A leucine in a loop near the N-terminus stands out at this site on the HNH endonuclease signature motif containing protein from Paenibacillus: the starting nanobody both packs against it and hydrogen-bonds to its backbone. Neighbouring helices complete the surface.

Target: MTYFKYVDSLSGLVNYEPSSTTWKKVPNPTPWDSSKDRGAYITYYINTYGNPGWDWASYDIHHIKPREYGGGNEKSNLIPVPRSIHQQLITAWWNSYNKG

Starting nanobody: QVQLVESGGGLVQAGGSLRLSCAASGFIEGIPRMAWYRQAPGKEREWVAAIIVLLDETKYADSVKGRFTISRDNAKNTVYLQMNSLKPEDTAVYYCYVLGSAEYWGQGTQVTVSA

Modelled complex:
Amino acid sequence: MTYFKYVDSLSGLVNYEPSSTTWKKVPNPTPWDSSKDRGAYITYYINTYGNPGWDWASYDIHHIKPREYGGGNEKSNLIPVPRSIHQQLITAWWNSYNKG
Amino acid sequence: QVQLVESGGGLVQAGGSLRLSCAASGFIEGIPRMAWYRQAPGKEREWVAAIIVLLDETKYADSVKGRFTISRDNAKNTVYLQMNSLKPEDTAVYYCYVLGSAEYWGQGTQVTVSA
């Protein structure tokens, strides 16, 4: 299954797949509050990268390195992705990761 | 520790030109975005220009299009802002920004454009 390397046009960040090292799930993933942290990220994004003019309700804030594998909330690890792409392509790939 | 150092600011008459430079003091791996921002007294910091590295695209705020040019040295982590046809409303502290493995901000360089 090929990983979808989504590119965010304003930040320039790319949703790269994991490197050659197989990542393992961590016992205590970094917290993410889907209302407070999402809202703060959207405000930061607009103030730093610009207003893309899209409907944010159609976008997920994706962790390039997922929290369950030890990813954090640093801005270099956060990328807005259209919800359909996120759910259908990116999350689907991660659901098969480390399933043996 | 990586630090960004801006240079090239100063006082210039309206209609004049300045060239800002921003040099990194260390290695920054995987740079998706390089940009310039500015903040005038009593105003919020605003974006001026950016390079989106993977797309090889430059982007500009409407207020500076046609007058400012952002560029970079591909062999170094150095970004430039050529500012032409300067206006008094361009007066601000100009900040360099690099998004890499982390966010890096410069300390700023003052640009003052007299009427």

Nothing here is measured; all structures and outcomes are computed predictions. Residues are numbered sequentially along each chain, not by an antibody scheme.

That leucine is target L10, and the binder's CDR2 meets it through I52 and K59. Binder R33, in CDR1, reaches both the loop and the helical surface, while CDR3 lies mostly against the helices. Each mutant is made from, and compared with, the reference, meaning the best design so far. All mutations are in the binder.

## Mutant 1: I52->Y + Y97->E

The I52->Y + Y97->E mutant is predicted to underperform the reference, the starting nanobody, by a wide margin. Originally I52 packs against target L10, and Y97 in CDR3 against target T48 and Y49. The mutant cannot be placed reliably. Extra bulk at the loop or a charge replacing the aromatic ring could be responsible.

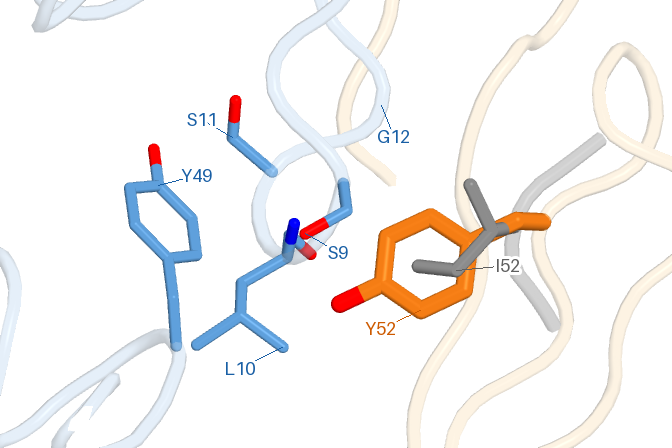
I52->Y laid onto the reference pose near target L10 and Y49, with the old side chain gray, the new one orange and target residues blue. The close-ups each come from a single predicted structure, whose polar contacts are dashed; the text counts only contacts that most of the models share.

## Mutant 2: P32->T + R33->L

With P32->T + R33->L, the modelled binder is much looser. In CDR1, P32 rests on target G12 and L13, while R33 hydrogen-bonds to the backbones of target L10 and T48 and packs against S11 and Y49. No dependable pose emerges. A leucine side chain cannot make those bonds, a plausible cause, though threonine may contribute.

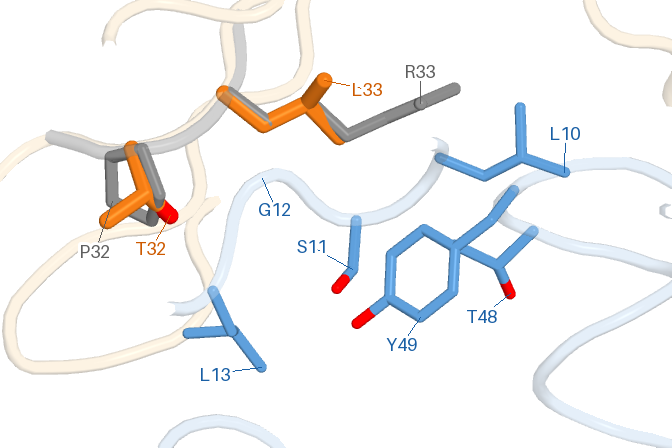
P32->T + R33->L overlaid on the reference pose, beside target L10, L13 and T48.

## Mutant 3: E103->Q

For E103->Q, predicted binding deteriorates. In CDR3, E103 hydrogen-bonds to target Y44 and packs against Y44 and K75; with glutamine, the binding geometry is uncertain. Glutamine keeps roughly the same shape and can still form hydrogen bonds, so the negative charge probably matters, perhaps because of the nearby lysine.

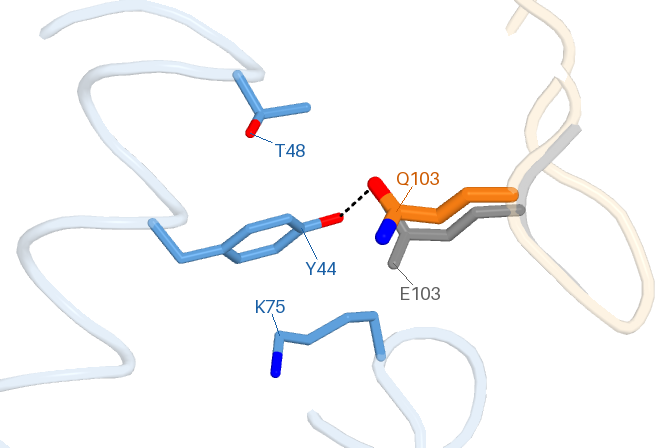
E103->Q with target Y44, T48 and K75.

## Mutant 4: P32->G + R33->F

The P32->G + R33->F mutant is dropped, as it is expected to bind far worse. Its contacts cannot be read with confidence. Phenylalanine has no donors to replace the arginine's bonds to target L10 and T48, and glycine removes the ring that lies against target G12 and L13. Either could contribute.

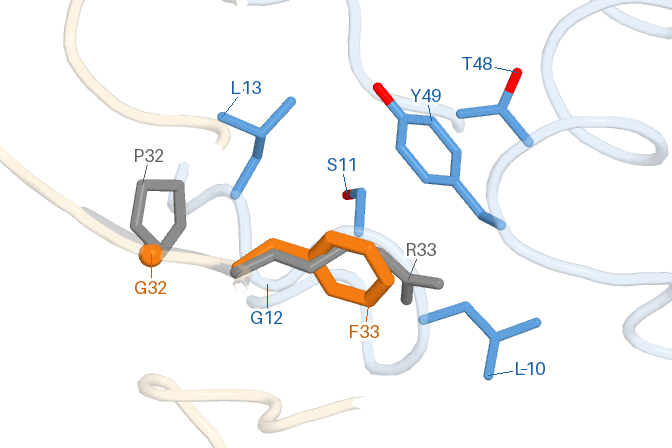
P32->G + R33->F superimposed on the reference pose, near target L10, G12, L13 and T48.

## Mutant 5: P32->I + L54->F

Predicted binding of P32->I + L54->F parallels the reference, which stays in place. I32 keeps the proline's contacts with target G12 and L13. In CDR2, L54 touches target V14, and F54 extends this to V7 and Y16.

Elsewhere, binder I52 shifts from target L10 to G12, binder Y97 trades packing on target Y49 for a hydrogen bond to Y44, and binder R33 loses its bond to target T48. Gains and losses appear to cancel, so a side chain that reaches more of the target need not improve the whole interface.

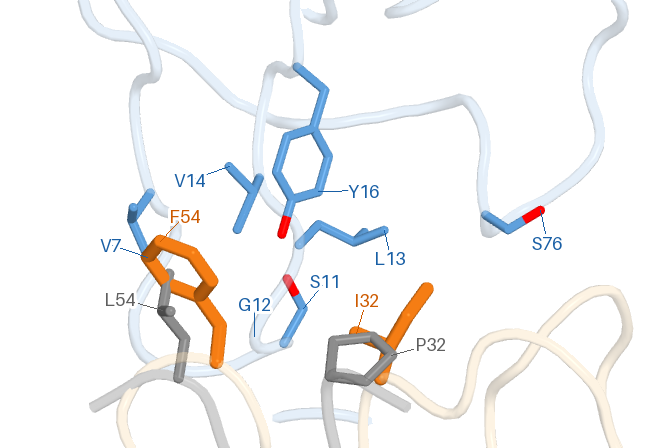
P32->I + L54->F with target V7, G12, L13, V14 and Y16.

## Mutant 6: I52->S

I52->S gives a binder computed to be far looser than the reference. Isoleucine offers target L10 a branched hydrocarbon surface, whereas serine is short and polar, and the complex no longer settles into a clear pose. This single mutation suggests that nonpolar bulk here is important for holding the loop.

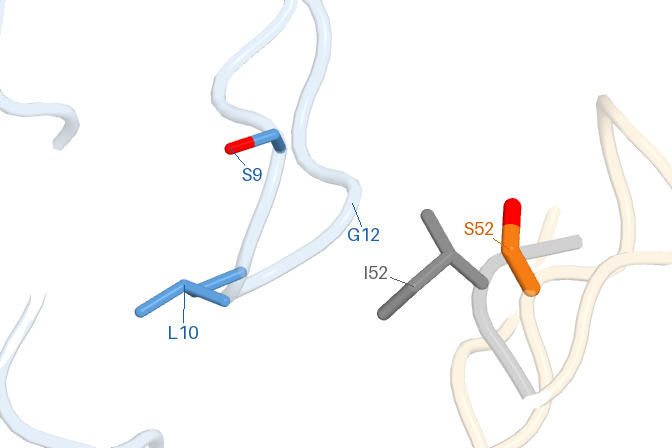
I52->S laid onto the reference pose beside target S9, L10 and G12.

## Mutant 7: R33->L + S101->L

For R33->L + S101->L, modelled binding deteriorates sharply. The placement is unreliable, but leucine again cannot bond to target L10 and T48 as arginine does. Binder S101, in CDR3, makes a backbone hydrogen bond to target S76, which another side chain could in principle preserve. Position 33 is thus the likelier cause, although it is not isolated.

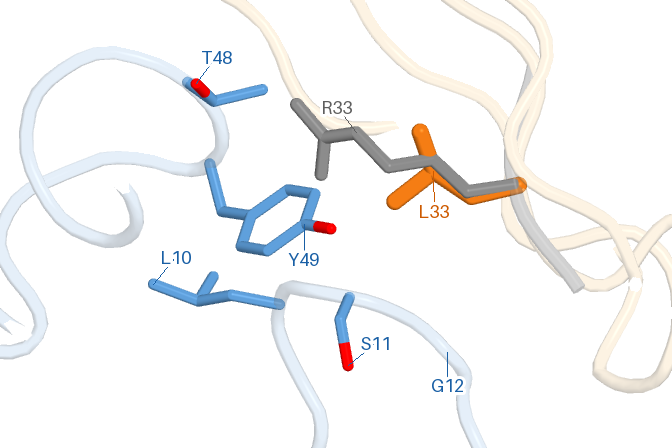
R33->L overlaid on the reference pose among target L10, S11, T48 and Y49.

## Mutant 8: R33->K + Y97->F

R33->K + Y97->F is set aside, with much weaker predicted binding. Both mutations are conservative, yet no trustworthy pose results. Lysine keeps the charge but lacks the broad guanidinium group that links target L10 and T48. Phenylalanine keeps the ring that lies against target T48 and Y49 but loses the hydroxyl. At least one of these details seems to matter.

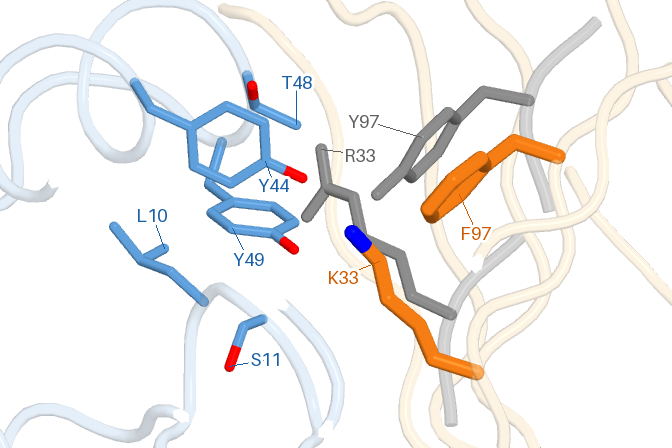
R33->K + Y97->F with target L10, Y44, T48 and Y49.

## Mutant 9: K59->P

The K59->P mutant is predicted to fall far short of the reference. K59 packs against target L10, and where the proline would sit is unresolved. Proline removes the long side chain and a backbone hydrogen-bond donor, so it may both uncover L10 and distort the strand at the end of CDR2.

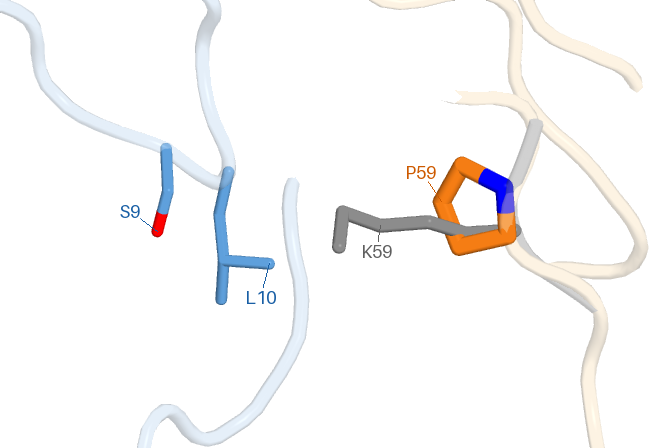
K59->P superimposed on the reference pose next to target S9 and L10.

## Mutant 10: I52->R + S101->G

With I52->R + S101->G, the binder is expected to be much looser. The model finds no convincing arrangement. Arginine brings a long, charged side chain to the spot where isoleucine meets target L10, probably a poor match. Glycine may also make the backbone that bonds to target S76 more mobile.

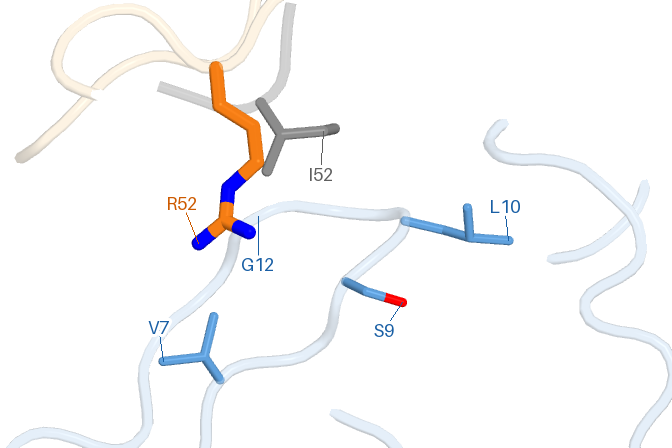
I52->R laid onto the reference pose near target V7, S9, L10 and G12.

## Mutant 11: I52->R + A102->V

For I52->R + A102->V, computed binding deteriorates severely. Binder A102, in CDR3, only grazes target S76, and the new contacts are uncertain. A similar loss with two different partner mutations points toward arginine being unsuitable beside target L10, though valine could carry a cost of its own.

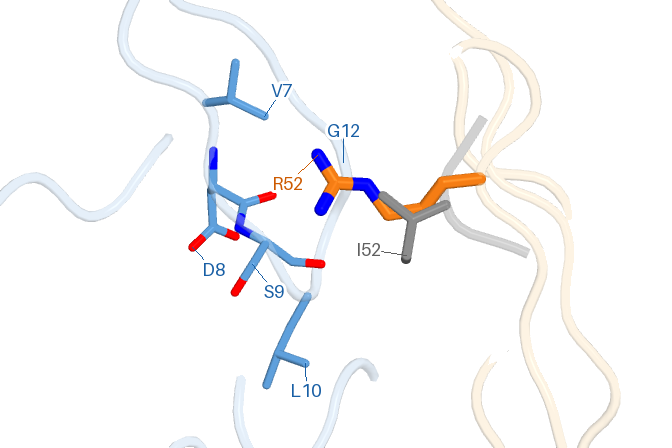
I52->R overlaid on the reference pose by target V7, D8, S9 and L10.

## Mutant 12: L99->I + E103->Y

L99->I + E103->Y is discarded, being predicted to bind far worse. L99 in CDR3 spans the site, touching target S11, L13, Y49 and S76. The mutant has no well-defined pose. Isoleucine branches closer to the backbone and may fit this junction poorly, while tyrosine removes the acid beside target Y44 and K75.

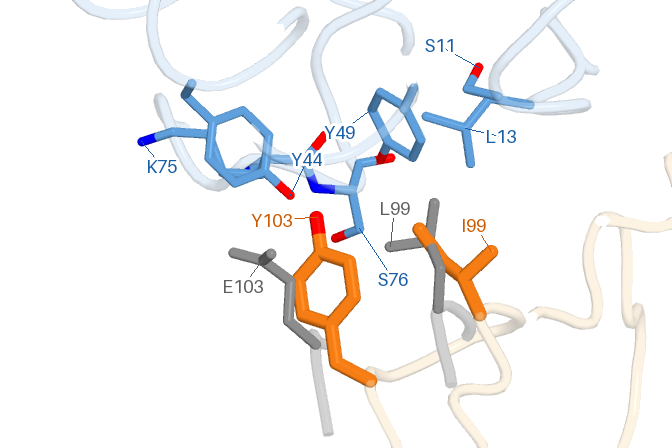
L99->I + E103->Y with target L13, Y44, Y49 and K75.

## Mutant 13: L55->Y + G100->A

Modelled binding of L55->Y + G100->A greatly underperforms the reference. L55 in CDR2 lies against target V7 and S9, and G100 in CDR3 just brushes target S76. With no reliable placement, the cause stays open: tyrosine may be too large, or CDR3 may need a backbone shape that favors glycine.

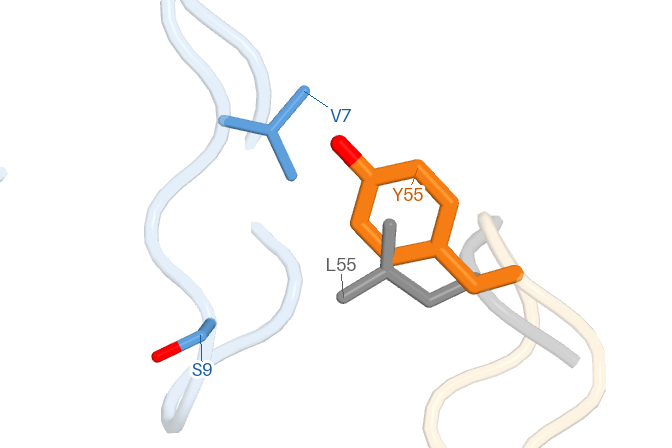
L55->Y superimposed on the reference pose beside target V7 and S9.

## Mutant 14: R33->T + I52->F

R33->T + I52->F yields a far looser binder in the prediction. Both original residues engage target L10, and neither replacement can be located with confidence. Threonine is probably too short to bridge to target T48, and a rigid phenyl ring may crowd the loop despite being hydrophobic.

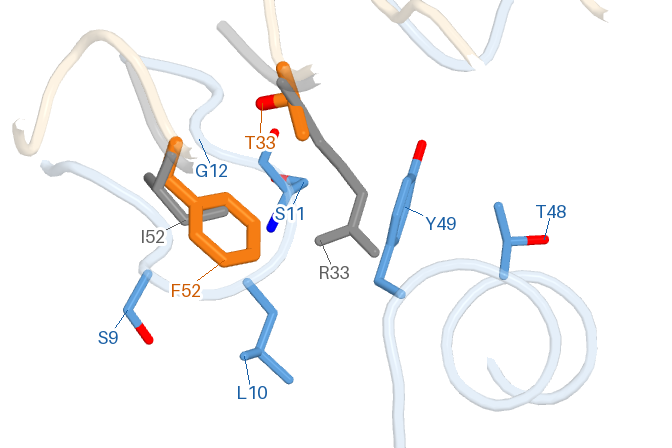
R33->T + I52->F laid onto the reference pose near target L10, T48 and Y49.

## Mutant 15: L99->S + G100->R

For L99->S + G100->R, binding is expected to deteriorate. The resulting pose is doubtful. Serine would give up much of the leucine's packing between target L13 and Y49, and arginine adds bulk and charge where glycine scarcely reaches target S76. Their effects cannot be separated.

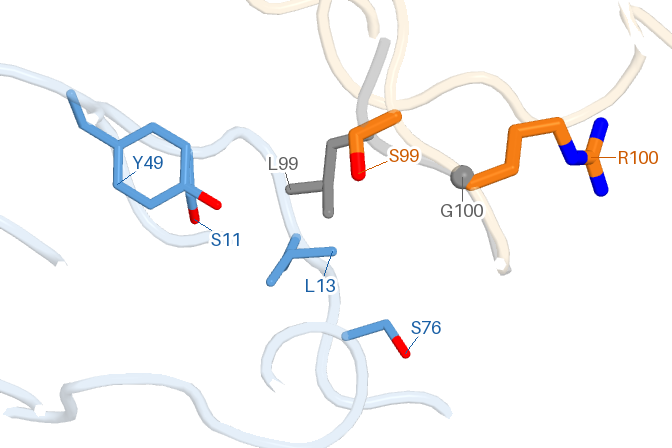
L99->S + G100->R with target S11, L13, Y49 and S76.

## Mutant 16: I31->V + L54->V

I31->V + L54->V is a keeper, predicted to bind better, and becomes the reference. Position 31 in CDR1 has no persistent target contact before or after. V54 packs against target V14 as leucine does, and binder Y97 loses its packing on target Y49. These contacts do not explain the gain, and neither mutation can be credited alone.

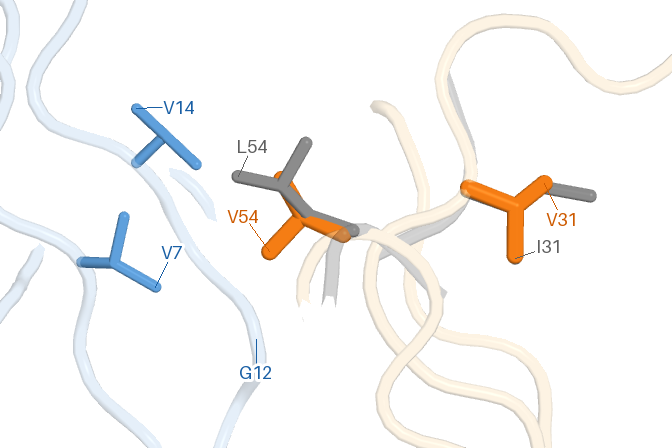
I31->V + L54->V with target V7, G12 and V14.

## Mutant 17: M34->L + S101->E

Adding M34->L + S101->E is predicted to outperform the reference by a large margin, and both mutations carry forward. Neither methionine nor leucine at CDR1 position 34 steadily touches the target, and E101 retains the backbone hydrogen bond to target S76. The unchanged contacts offer no explanation. Better packing inside the nanobody or longer-range attraction to target K75 is possible, but both are conjecture.

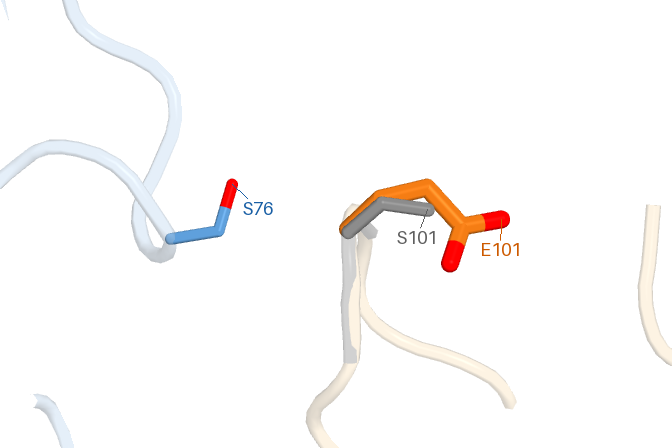
S101->E with target S76.

## Mutant 18: P32->A

With P32->A, the modelled binder is tighter than the reference, and the mutation is kept. Alanine preserves the packing against target G12 and L13, while binder Y97 regains its packing on target Y49 and adds a hydrogen bond to it. Removing the proline ring may let the interface settle slightly differently, with the benefit appearing away from the mutation.

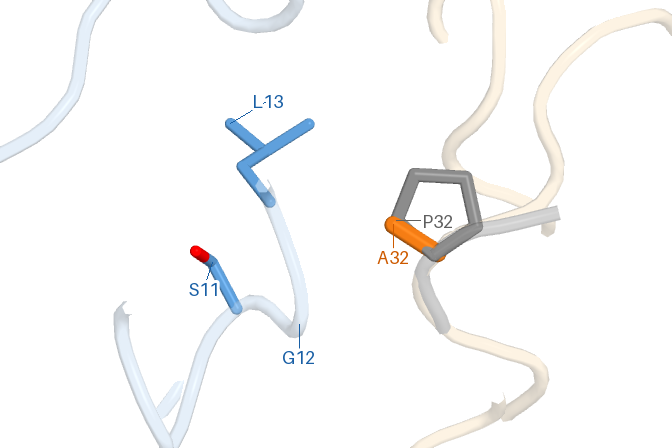
P32->A with target S11, G12 and L13.

## The resulting design

The best design carries I31->V + P32->A + M34->L + L54->V + S101->E. It is predicted to bind far better than the starting nanobody, and its interface is modelled with confidence.

Final nanobody: QVQLVESGGGLVQAGGSLRLSCAASGFIEGVARLAWYRQAPGKEREWVAAIIVVLDETKYADSVKGRFTISRDNAKNTVYLQMNSLKPEDTAVYYCYVLGEAEYWGQGTQVTVSA

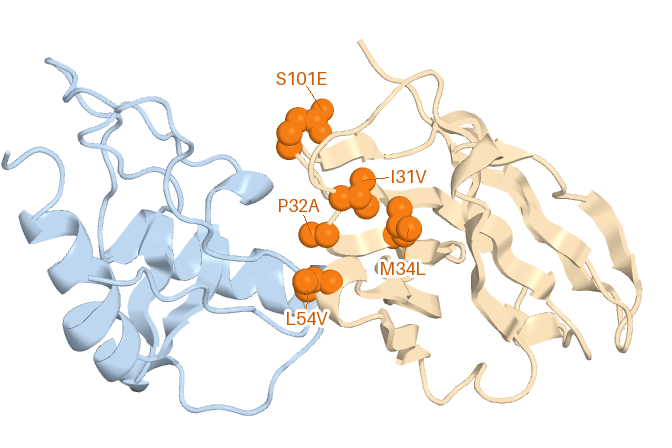
The whole final complex, with the target pale blue, the binder pale orange and side chains that differ from the start as orange spheres.

## What this target wants

The predictions favor a binder that ties the target's loop to its helices. Binder R33 bridges the backbones of target L10 and T48, framework Y37 also bonds to the T48 backbone, and binder L99 fills the junction. Along the loop, the favored side chains are aliphatic at binder positions 52, 54 and 55, with K59 alongside target L10. Against the helices, they are tyrosine at 97 for target Y49 and an acid at 103 for target Y44 and K75, supported by a backbone bond from 101 to target S76.

Single mutations support alanine at binder position 32 and argue against serine at 52, proline at 59 and glutamine at 103. Replacing R33 or L99, or putting an aromatic or arginine at 52, also looks unfavorable, though that evidence comes only from paired mutations. The predicted gains come from A32 and from the pairs V31 with V54 and L34 with E101, all of which leave binder R33, I52, L99 and E103 in place.